# Designing a nanobody against a Pirellulales carboxypeptidase regulatory-like domain-containing protein

Our target: MTSRFACCVALLAAIGCGSGTSGPATYPVTGVVTLAGAPVEGAILQFTPASPDLGIAGAQATTRPDGTFDVKIELDMGKTSKQGLPPGEYKVAVTKLELAPGQTTLTKPPQNVLPPQYATTDSSPLTITVKADGENRFDFPLAK

Our starting nanobody, numbered sequentially along the chain: EVQLVESGGGLVQAGGSLRLSCVASGIKYFLYFMAWYRQPPGNERDWVATILADLKFYADSVKGRFTVSRDNAKNTLYLQMNSLEPEDTATYYCWDHHSGIWGQGTLVTVSS

Modelled complex:
């Protein structure tokens, strides 16, 4: 049983972890965002390493209609991407921008509709620890 | 301390193009949530464009002519301005949501 699941771990070798093309080894990261119990669609999550030793600058995810997300790191200024995150600690910010209601001509910036404490990785209380040897599912029940 | 420095402004004829840069220094984070504003002479500061992660938003007055982008490796925000019109004459400012800091601005003058 463990040997068959260990064959699934061969993903790290099959990822072609050449530093020039794919970056560090990553592991799937998923979860769900809710606000007062309701799923949040179209939110943007930013994952910022707690330490520069992680070898990436950051990663992001967008929530689906049921509030779920999966994470990818962006490489080459967004020209390429890779699923998941390297193991380590991350600060998490969550933002959802909406256009101002009632405008016929868009002249004002979109506004964040989520609680402001989650808006930056410095202000947000959200953190995760990604591990190579387990499931990385992190649910974010945001409070009003 | 966070500093934002705009550059790339200048005098250009109508129909021309310019690329503005906003270089951030003193930051310990990625430039995730950024914007461009402009202040025409004698007027209030107007919103131009916003970038949040992969999402890009534009004021209707510049949509289709201006493109915002970011190079995280260089901590730099860009504004590519094409098909410039005299009404685009303004001092252009970058703004960083995380720090709340504004740059000092770069002047763009579009002559007819």
């Amino acid at each position: 049983m463990t040997s068959r699941f260990a064959c699934c771990v061969a993903l790290l070798a099959a990822i072609g972890c050449g530093s020039g093309t794919s970056g560090p080894a990553t592991y799937p990261v998923t979860g769900v965002v809710t606000l007062a119990g309701a799923p949040v669609e179209g939110a943007i999550l930013q994952f910022t390493p707690a330490s520069p030793d992680l070898g990436i600058a950051g990663a992001q995810a967008t929530t689906r209609p049921d509030g779920t997300f999966d994470v990818k790191i962006e490489l080459d200024m967004g020209k390429t991407s890779k699923q998941g995150l390297p193991p380590g600690e991350y600060k998490v910010a969550v933002t959802k921008l909406e256009l101002a209601p009632g405008q016929t001509t868009l002249t004002k910036p979109p506004q964040n509709v989520l609680p402001p404490q989650y808006a930056t990785t410095d202000s947000s209380p959200l953190t995760i620890t990604v591990k190579a040897d387990g499931e990385n599912r992190f649910d974010f029940p945001l409070a009003k | 301390e966070v500093q934002l420095v705009e550059s790339g402004g200048g005098l250009v004829q109508a129909g021309g193009s310019l690329r503005l840069s906003c270089v951030a220094s003193g930051i310990k984070y990625f430039l995730y949530f950024m914007a461009w504003y402009r202040q025409p002479p004698g007027n209030e500061r107007d919103w131009v464009a916003t970038i949040l992660a992969d999402l890009k938003f534009y004021a209707d007055s510049v949509k289709g002519r201006f493109t915002v982008s970011r190079d995280n490796a260089k901590n730099t925000l860009y504004l590519q301005m094409n098909s410039l019109e005299p009404e685009d004459t303004a001092t252009y400012y970058c703004w960083d949501h995380h720090s709340g800091i504004w740059g000092q601005g770069t002047l763009v003058t579009v002559s007819s």

The structures and the effects of every mutation were inferred by computation rather than measured.

## Round 1: p.Phe33Tyr

With p.Phe33Tyr in CDR1, predicted binding seemed stronger than at the start. Phenylalanine had rested on the target's Leu97; tyrosine also reached Thr95, so one added hydroxyl probably extended the fit. We kept it.

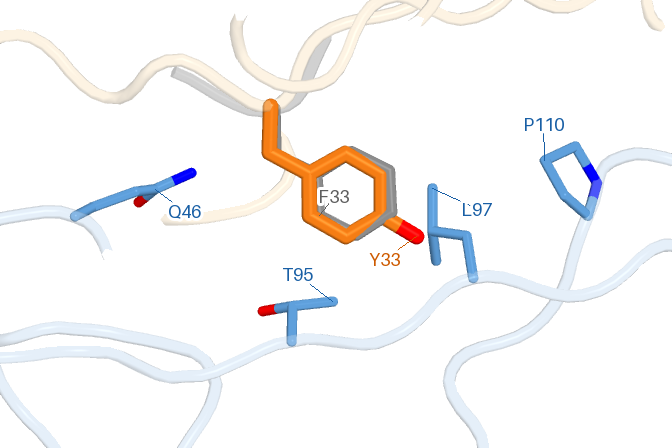
Here is p.Phe33Tyr near target Thr95 and Leu97, with the old side chain gray, the new one orange and the target blue. In every panel, a dashed line is a polar contact in that particular model; the text follows the consensus of the predictions, so the two can differ.

## Round 2: p.Tyr32Val and p.His98Asp

We classed p.Tyr32Val with p.His98Asp as affinity-enhancing in the prediction, and kept both. In CDR1, valine preserved tyrosine's packing on target Gln46. In CDR3, histidine had hydrogen-bonded to target Asp122; aspartate instead bonded to Thr121's side chain and backbone. A carboxylate suits such donors, though either mutation could have contributed.

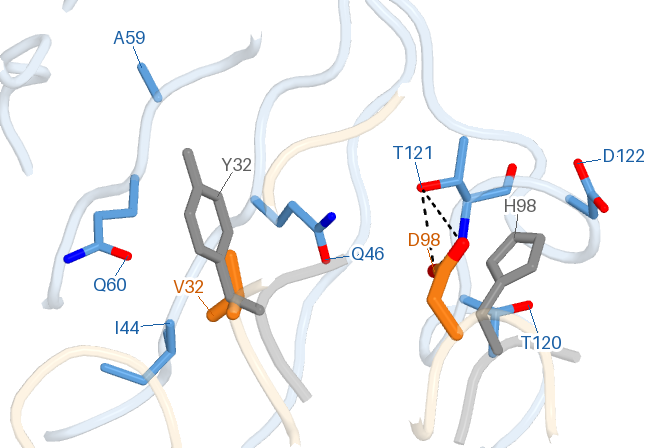
Here are p.Tyr32Val and p.His98Asp near target Gln46, Thr121 and Asp122.

## Round 3: p.Tyr33Met and p.Asp98Phe

Under p.Tyr33Met and p.Asp98Phe, modelled binding diminished sharply, so we dropped them. Methionine retained tyrosine's contacts with target Thr95 and Leu97. Phenylalanine, however, turned to target Gln46 and Ala93, and its ring could not replace aspartate's bonds to Thr121, a plausible cost.

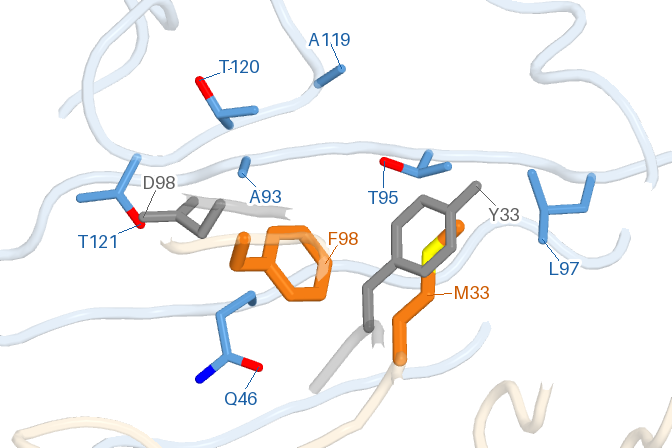
Here are p.Tyr33Met and p.Asp98Phe near target Gln46, Thr95, Leu97 and Thr121.

## Round 4: p.Leu52Val and p.Tyr58Phe

For p.Leu52Val and p.Tyr58Phe, both in CDR2, the model gave essentially unaltered binding. The shorter valine held the target's Ile44 and Leu97 but lost Thr95, while either ring at 58 only grazed Leu106. The best design so far stood.

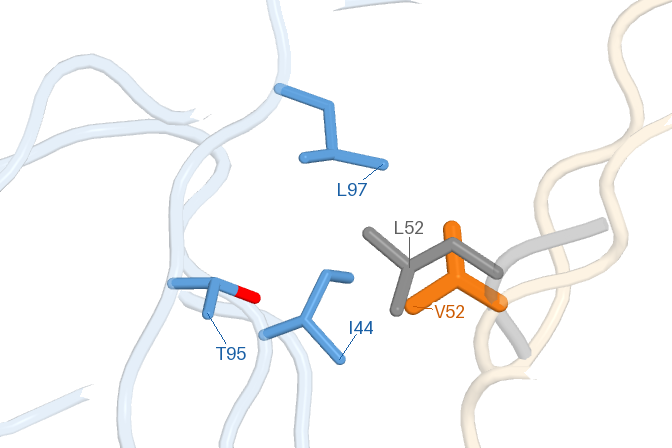
Here is p.Leu52Val near target Ile44, Thr95 and Leu97.

## Round 5: p.Leu52Asn and p.Leu55Lys

With p.Leu52Asn and p.Leu55Lys in CDR2, predicted binding seemed stronger than for the best design so far. Asparagine still lay against target Ile44 and Leu97, but replaced leucine's packing on Thr95 with a hydrogen bond, perhaps a better match for that hydroxyl. Lysine, with its long hydrocarbon stem, retained the Ile44 contact. The nanobody's Asp54 also gained a bond to target Thr62. We kept both mutations.

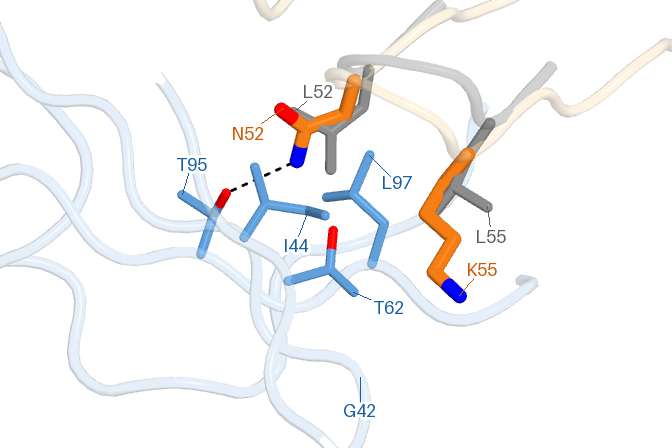
Here are p.Leu52Asn and p.Leu55Lys near target Ile44, Thr95 and Leu97.

## Round 6: p.Tyr29Phe and p.Phe57Met

The prediction marked p.Tyr29Phe with p.Phe57Met as strongly affinity-reducing, and we discarded them. In CDR1, Tyr29 had lain against target Thr48 and Ala57; phenylalanine merely brushed Ala57. In CDR2, methionine kept the ring's partners, target Leu97, Leu99 and Pro110. The missing hydroxyl may have mattered, but we could not separate the two effects.

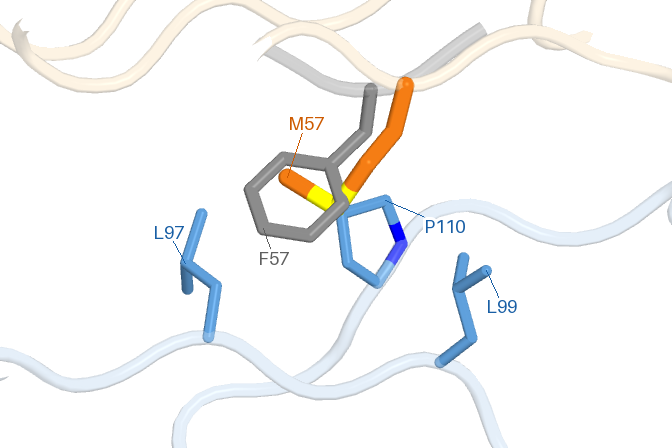
Here is p.Phe57Met near target Leu97, Leu99 and Pro110.

## Round 7: p.Asn52Gln and p.Phe57Leu

With p.Asn52Gln and p.Phe57Leu, computed binding fell steeply, and neither stayed. Glutamine reproduced asparagine's contacts, including the bond to target Thr95. Leucine retained Pro110 but lost Leu97 and Leu99, suggesting that this hydrophobic patch of the target favored a broader side chain.

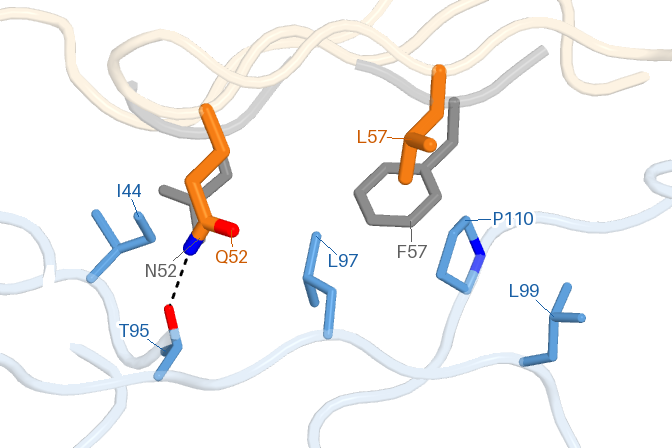
Here are p.Asn52Gln and p.Phe57Leu near target Thr95, Leu97, Leu99 and Pro110.

## Round 8: p.Thr50His and p.Phe57Leu

For p.Thr50His with p.Phe57Leu, the model returned badly impaired binding, so we moved on. In CDR2, Thr50 had sat against target Pro110, which histidine only skimmed. Leucine again missed target Leu97 and Leu99, and the nanobody's framework Trp47 lost Thr107 and Pro110. Perhaps the larger histidine disturbed the fit around that proline.

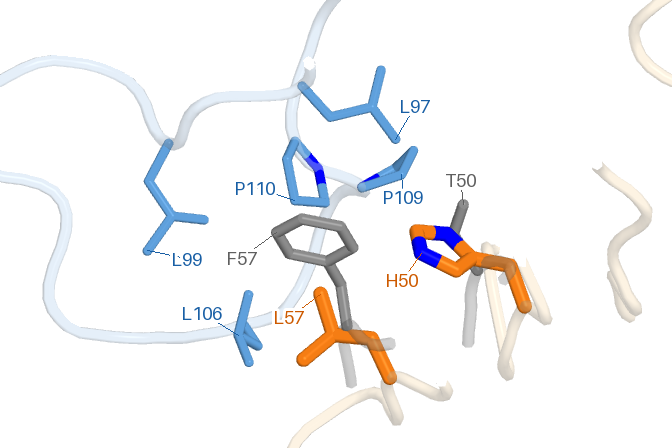
Here are p.Thr50His and p.Phe57Leu near target Leu97, Leu99 and Pro110.

## Round 9: p.Tyr29Asp and p.Tyr33Gly

With p.Tyr29Asp and p.Tyr33Gly, predicted binding seemed far weaker than for the best design so far, which stood. Aspartate kept target Thr48 but lost Ala57, and glycine left nothing to cover Thr95 and Leu97. Removing two rings probably cost too much contact surface.

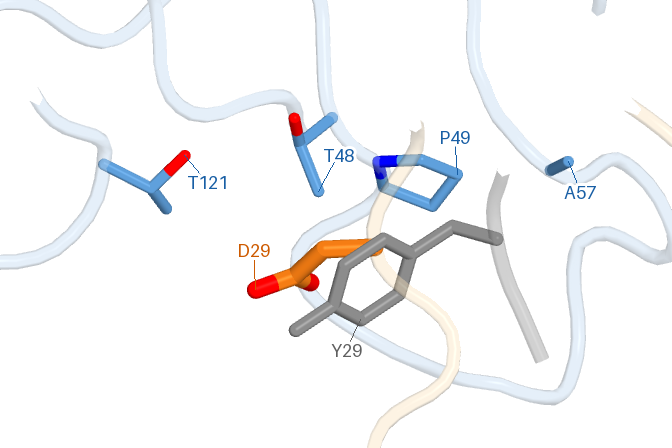
Here is p.Tyr29Asp near target Thr48 and Ala57.

## Round 10: p.Thr50Phe and p.Asp98Val

We classed p.Thr50Phe with p.Asp98Val as severely affinity-reducing in the model, and rejected them. No reliable binding arrangement emerged, so we had no new contacts to read. Phenylalanine might have crowded target Pro110, and valine's side chain could not hydrogen-bond to Thr121 as aspartate had.

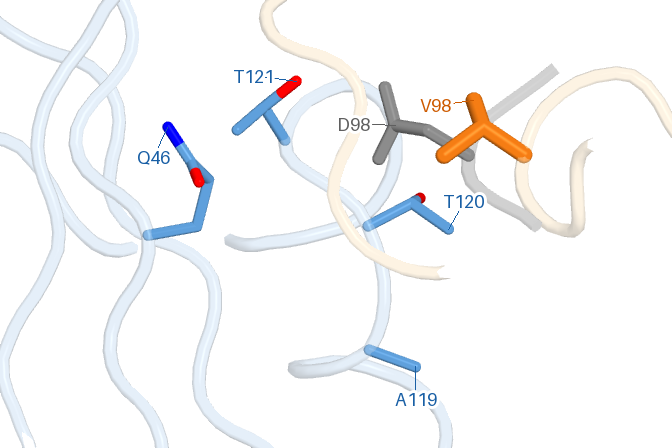
Here is p.Asp98Val with target Gln46, Thr120 and Thr121.

## Round 11: p.Tyr29His and p.Ala53Ile

Under p.Tyr29His and p.Ala53Ile, modelled binding diminished, and we kept neither. Histidine held target Thr48 and traded Ala57 for Gln46. In CDR2, isoleucine met target Ile44 and Gln60, as alanine had, but its neighbors Asn52 and Asp54 lost their hydrogen bonds. The extra bulk may have displaced the loop.

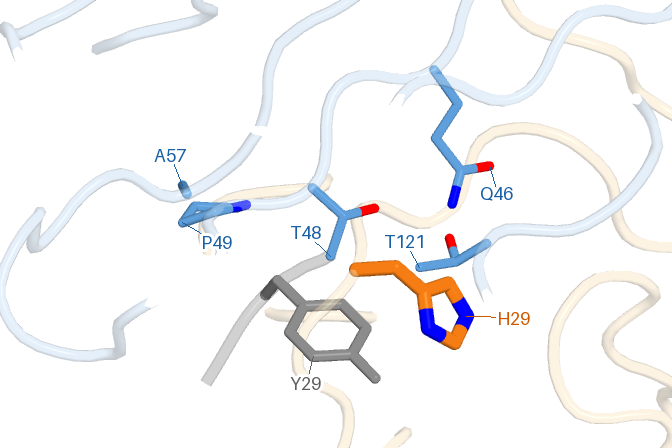
Here is p.Tyr29His near target Gln46, Thr48 and Ala57.

## Round 12: p.Tyr29Trp and p.His97Thr

For p.Tyr29Trp and p.His97Thr, the model indicated impaired binding, so both went. Tryptophan left target Ala57 for a wider area, including Lys91 and Thr121, and bonded to Asp122. In CDR3, threonine lost histidine's contact with target Ala119, and neighboring Asp98 lost its bonds to Thr121. The new contacts apparently could not compensate.

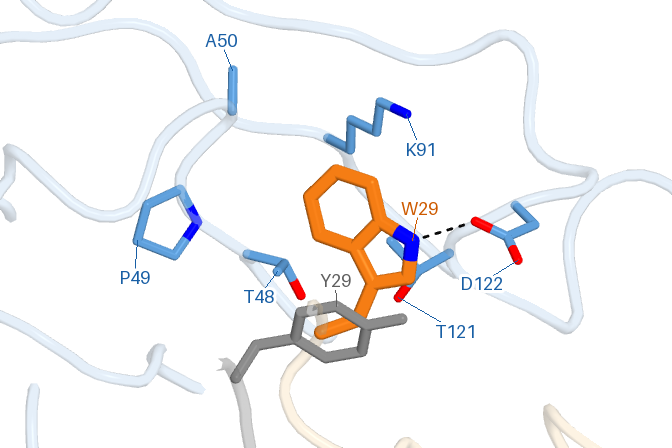
Here is p.Tyr29Trp near target Thr48, Lys91, Thr121 and Asp122, with the old binder overlaid on the new pose.

## Round 13: p.Phe30Gly and p.Ala53Gly

With p.Phe30Gly and p.Ala53Gly, predicted binding seemed stronger than for the best design so far. Notice that both positions gave up contact: CDR1's residue 30 lost its backbone bond to target Ala57 and barely met Ala57 and Gly58, while residue 53 only grazed Ile44 and Gln60.

Their neighbors gained, however. Tyr29 left target Ala57, settled on Gln46 and formed a backbone bond with Gly58, and Asp54 packed against Thr62. Small, flexible glycines may have let the loops reseat. We kept both.

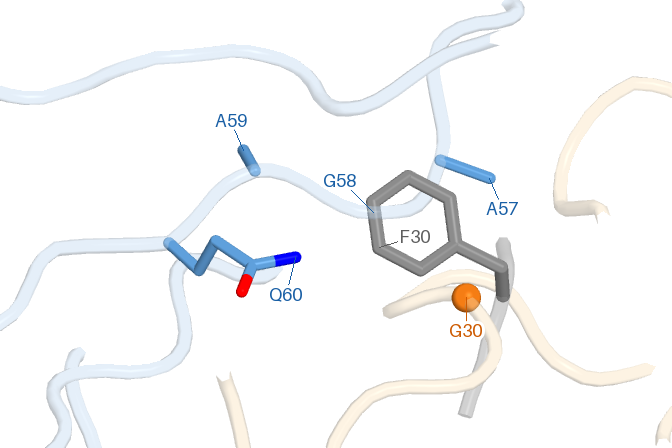
Here is p.Phe30Gly near target Ala57 and Gly58.

## Round 14: p.Tyr29Met and p.Tyr33Val

The prediction marked p.Tyr29Met with p.Tyr33Val as strongly affinity-reducing, and we set them aside. Methionine held none of tyrosine's contacts with target Gln46, Thr48 and Gly58; valine lost Thr95 and scarcely reached Leu97. The nanobody shifted position, suggesting that these tyrosines had helped anchor it.

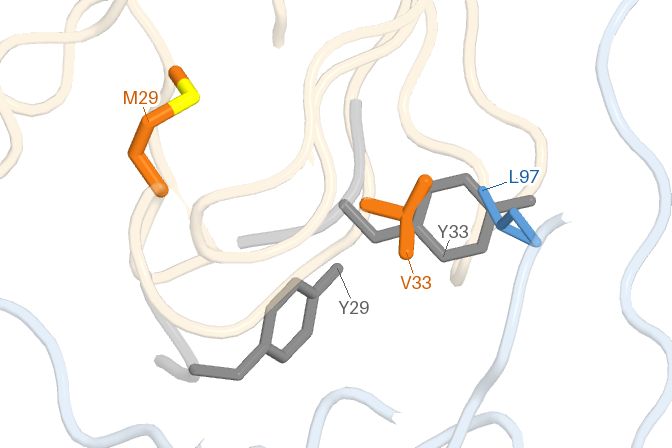
Here are p.Tyr29Met and p.Tyr33Val with target Leu97, the old binder overlaid on the new pose.

## Round 15: p.Val32Asn and p.Asn52Gly

With p.Val32Asn and p.Asn52Gly, computed binding declined, so neither stayed. The new asparagine replaced valine's packing on target Gln46 with a hydrogen bond and reached Gln60. But glycine surrendered the Thr95 bond and most contact with Ile44 and Leu97. Position 52 probably needed a side chain there.

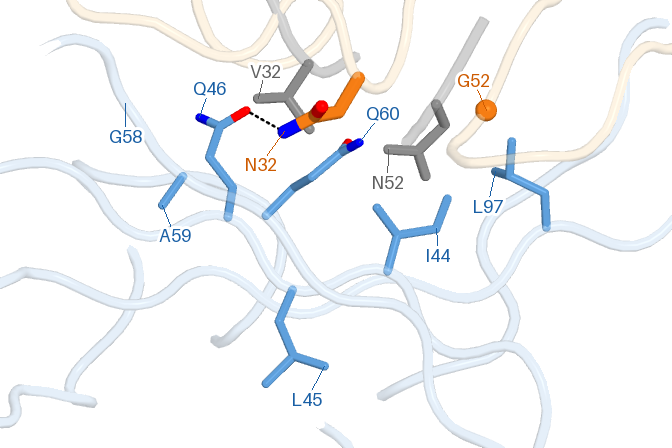
Here are p.Val32Asn and p.Asn52Gly near target Ile44, Gln46, Gln60 and Leu97.

## Round 16: p.Gly53His and p.Asp54Thr

For p.Gly53His and p.Asp54Thr in CDR2, the model gave greatly impaired binding, and we dropped them. Histidine pressed on target Ile44 and Gln60, which glycine had hardly met, while threonine lost aspartate's hold on Thr62. As in round 11, bulk at 53 may have unsettled the surrounding contacts.

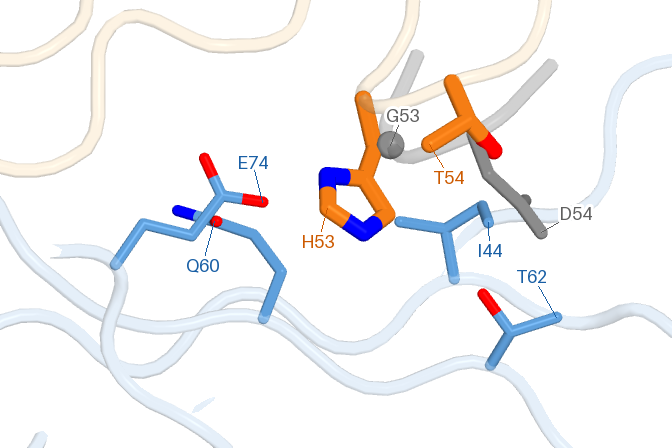
Here are p.Gly53His and p.Asp54Thr near target Ile44, Gln60 and Thr62.

## Round 17: p.Lys55Phe and p.Asp98Thr

With p.Lys55Phe and p.Asp98Thr, predicted binding seemed far weaker than for the best design so far, which stood. Phenylalanine widened lysine's contact with target Ile44 to include Gly42 and Thr62. Threonine, though polar, lost aspartate's bonds to target Gln46 and Thr121, possibly because it lacked the carboxylate's reach and charge.

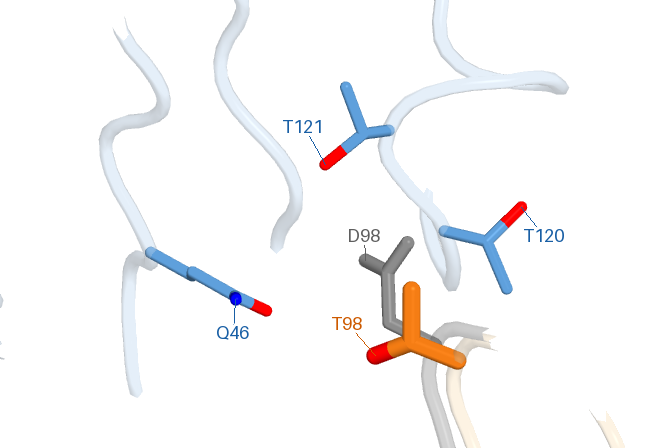
Here is p.Asp98Thr near target Gln46, Thr120 and Thr121.

## What the predictions favored

The best design overall came from round 13, with a confidently modelled interface and far better predicted binding than the start. It carried p.Phe30Gly, p.Tyr32Val, p.Phe33Tyr, p.Leu52Asn, p.Ala53Gly, p.Leu55Lys and p.His98Asp.

Its sequence: EVQLVESGGGLVQAGGSLRLSCVASGIKYGLVYMAWYRQPPGNERDWVATINGDKKFYADSVKGRFTVSRDNAKNTLYLQMNSLEPEDTATYYCWDHDSGIWGQGTLVTVSS

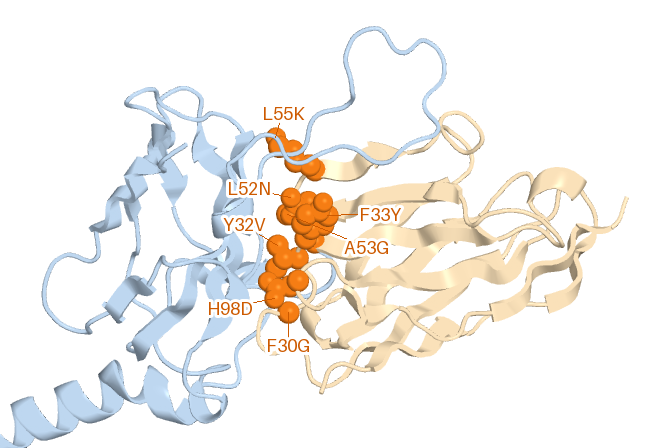
Here is the whole final complex, target pale blue and nanobody pale orange, with side chains changed from the start as orange spheres.

So what did this target want? The predictions favored aromatic rings on the nanobody: Tyr29 against target Gln46 and Thr48, Tyr33 over Thr95 and Leu97, and Phe57 across Leu97, Leu99 and Pro110. Framework Trp47 and Asp60, never varied, held the target's loop from Thr105 to Pro110.

They also favored short polar side chains facing the target's threonines: Asn52 for Thr95, Asp54 for Thr62 and Asp98 for Thr121, with glycines at 30 and 53 apparently leaving the loops room.

They argued against bulk at nanobody positions 50 and 53, removing the side chain at 52, and replacing Asp98 or the rings at 29, 33 and 57. Since only p.Phe33Tyr was tested alone, the other preferences remained inferences from paired mutations.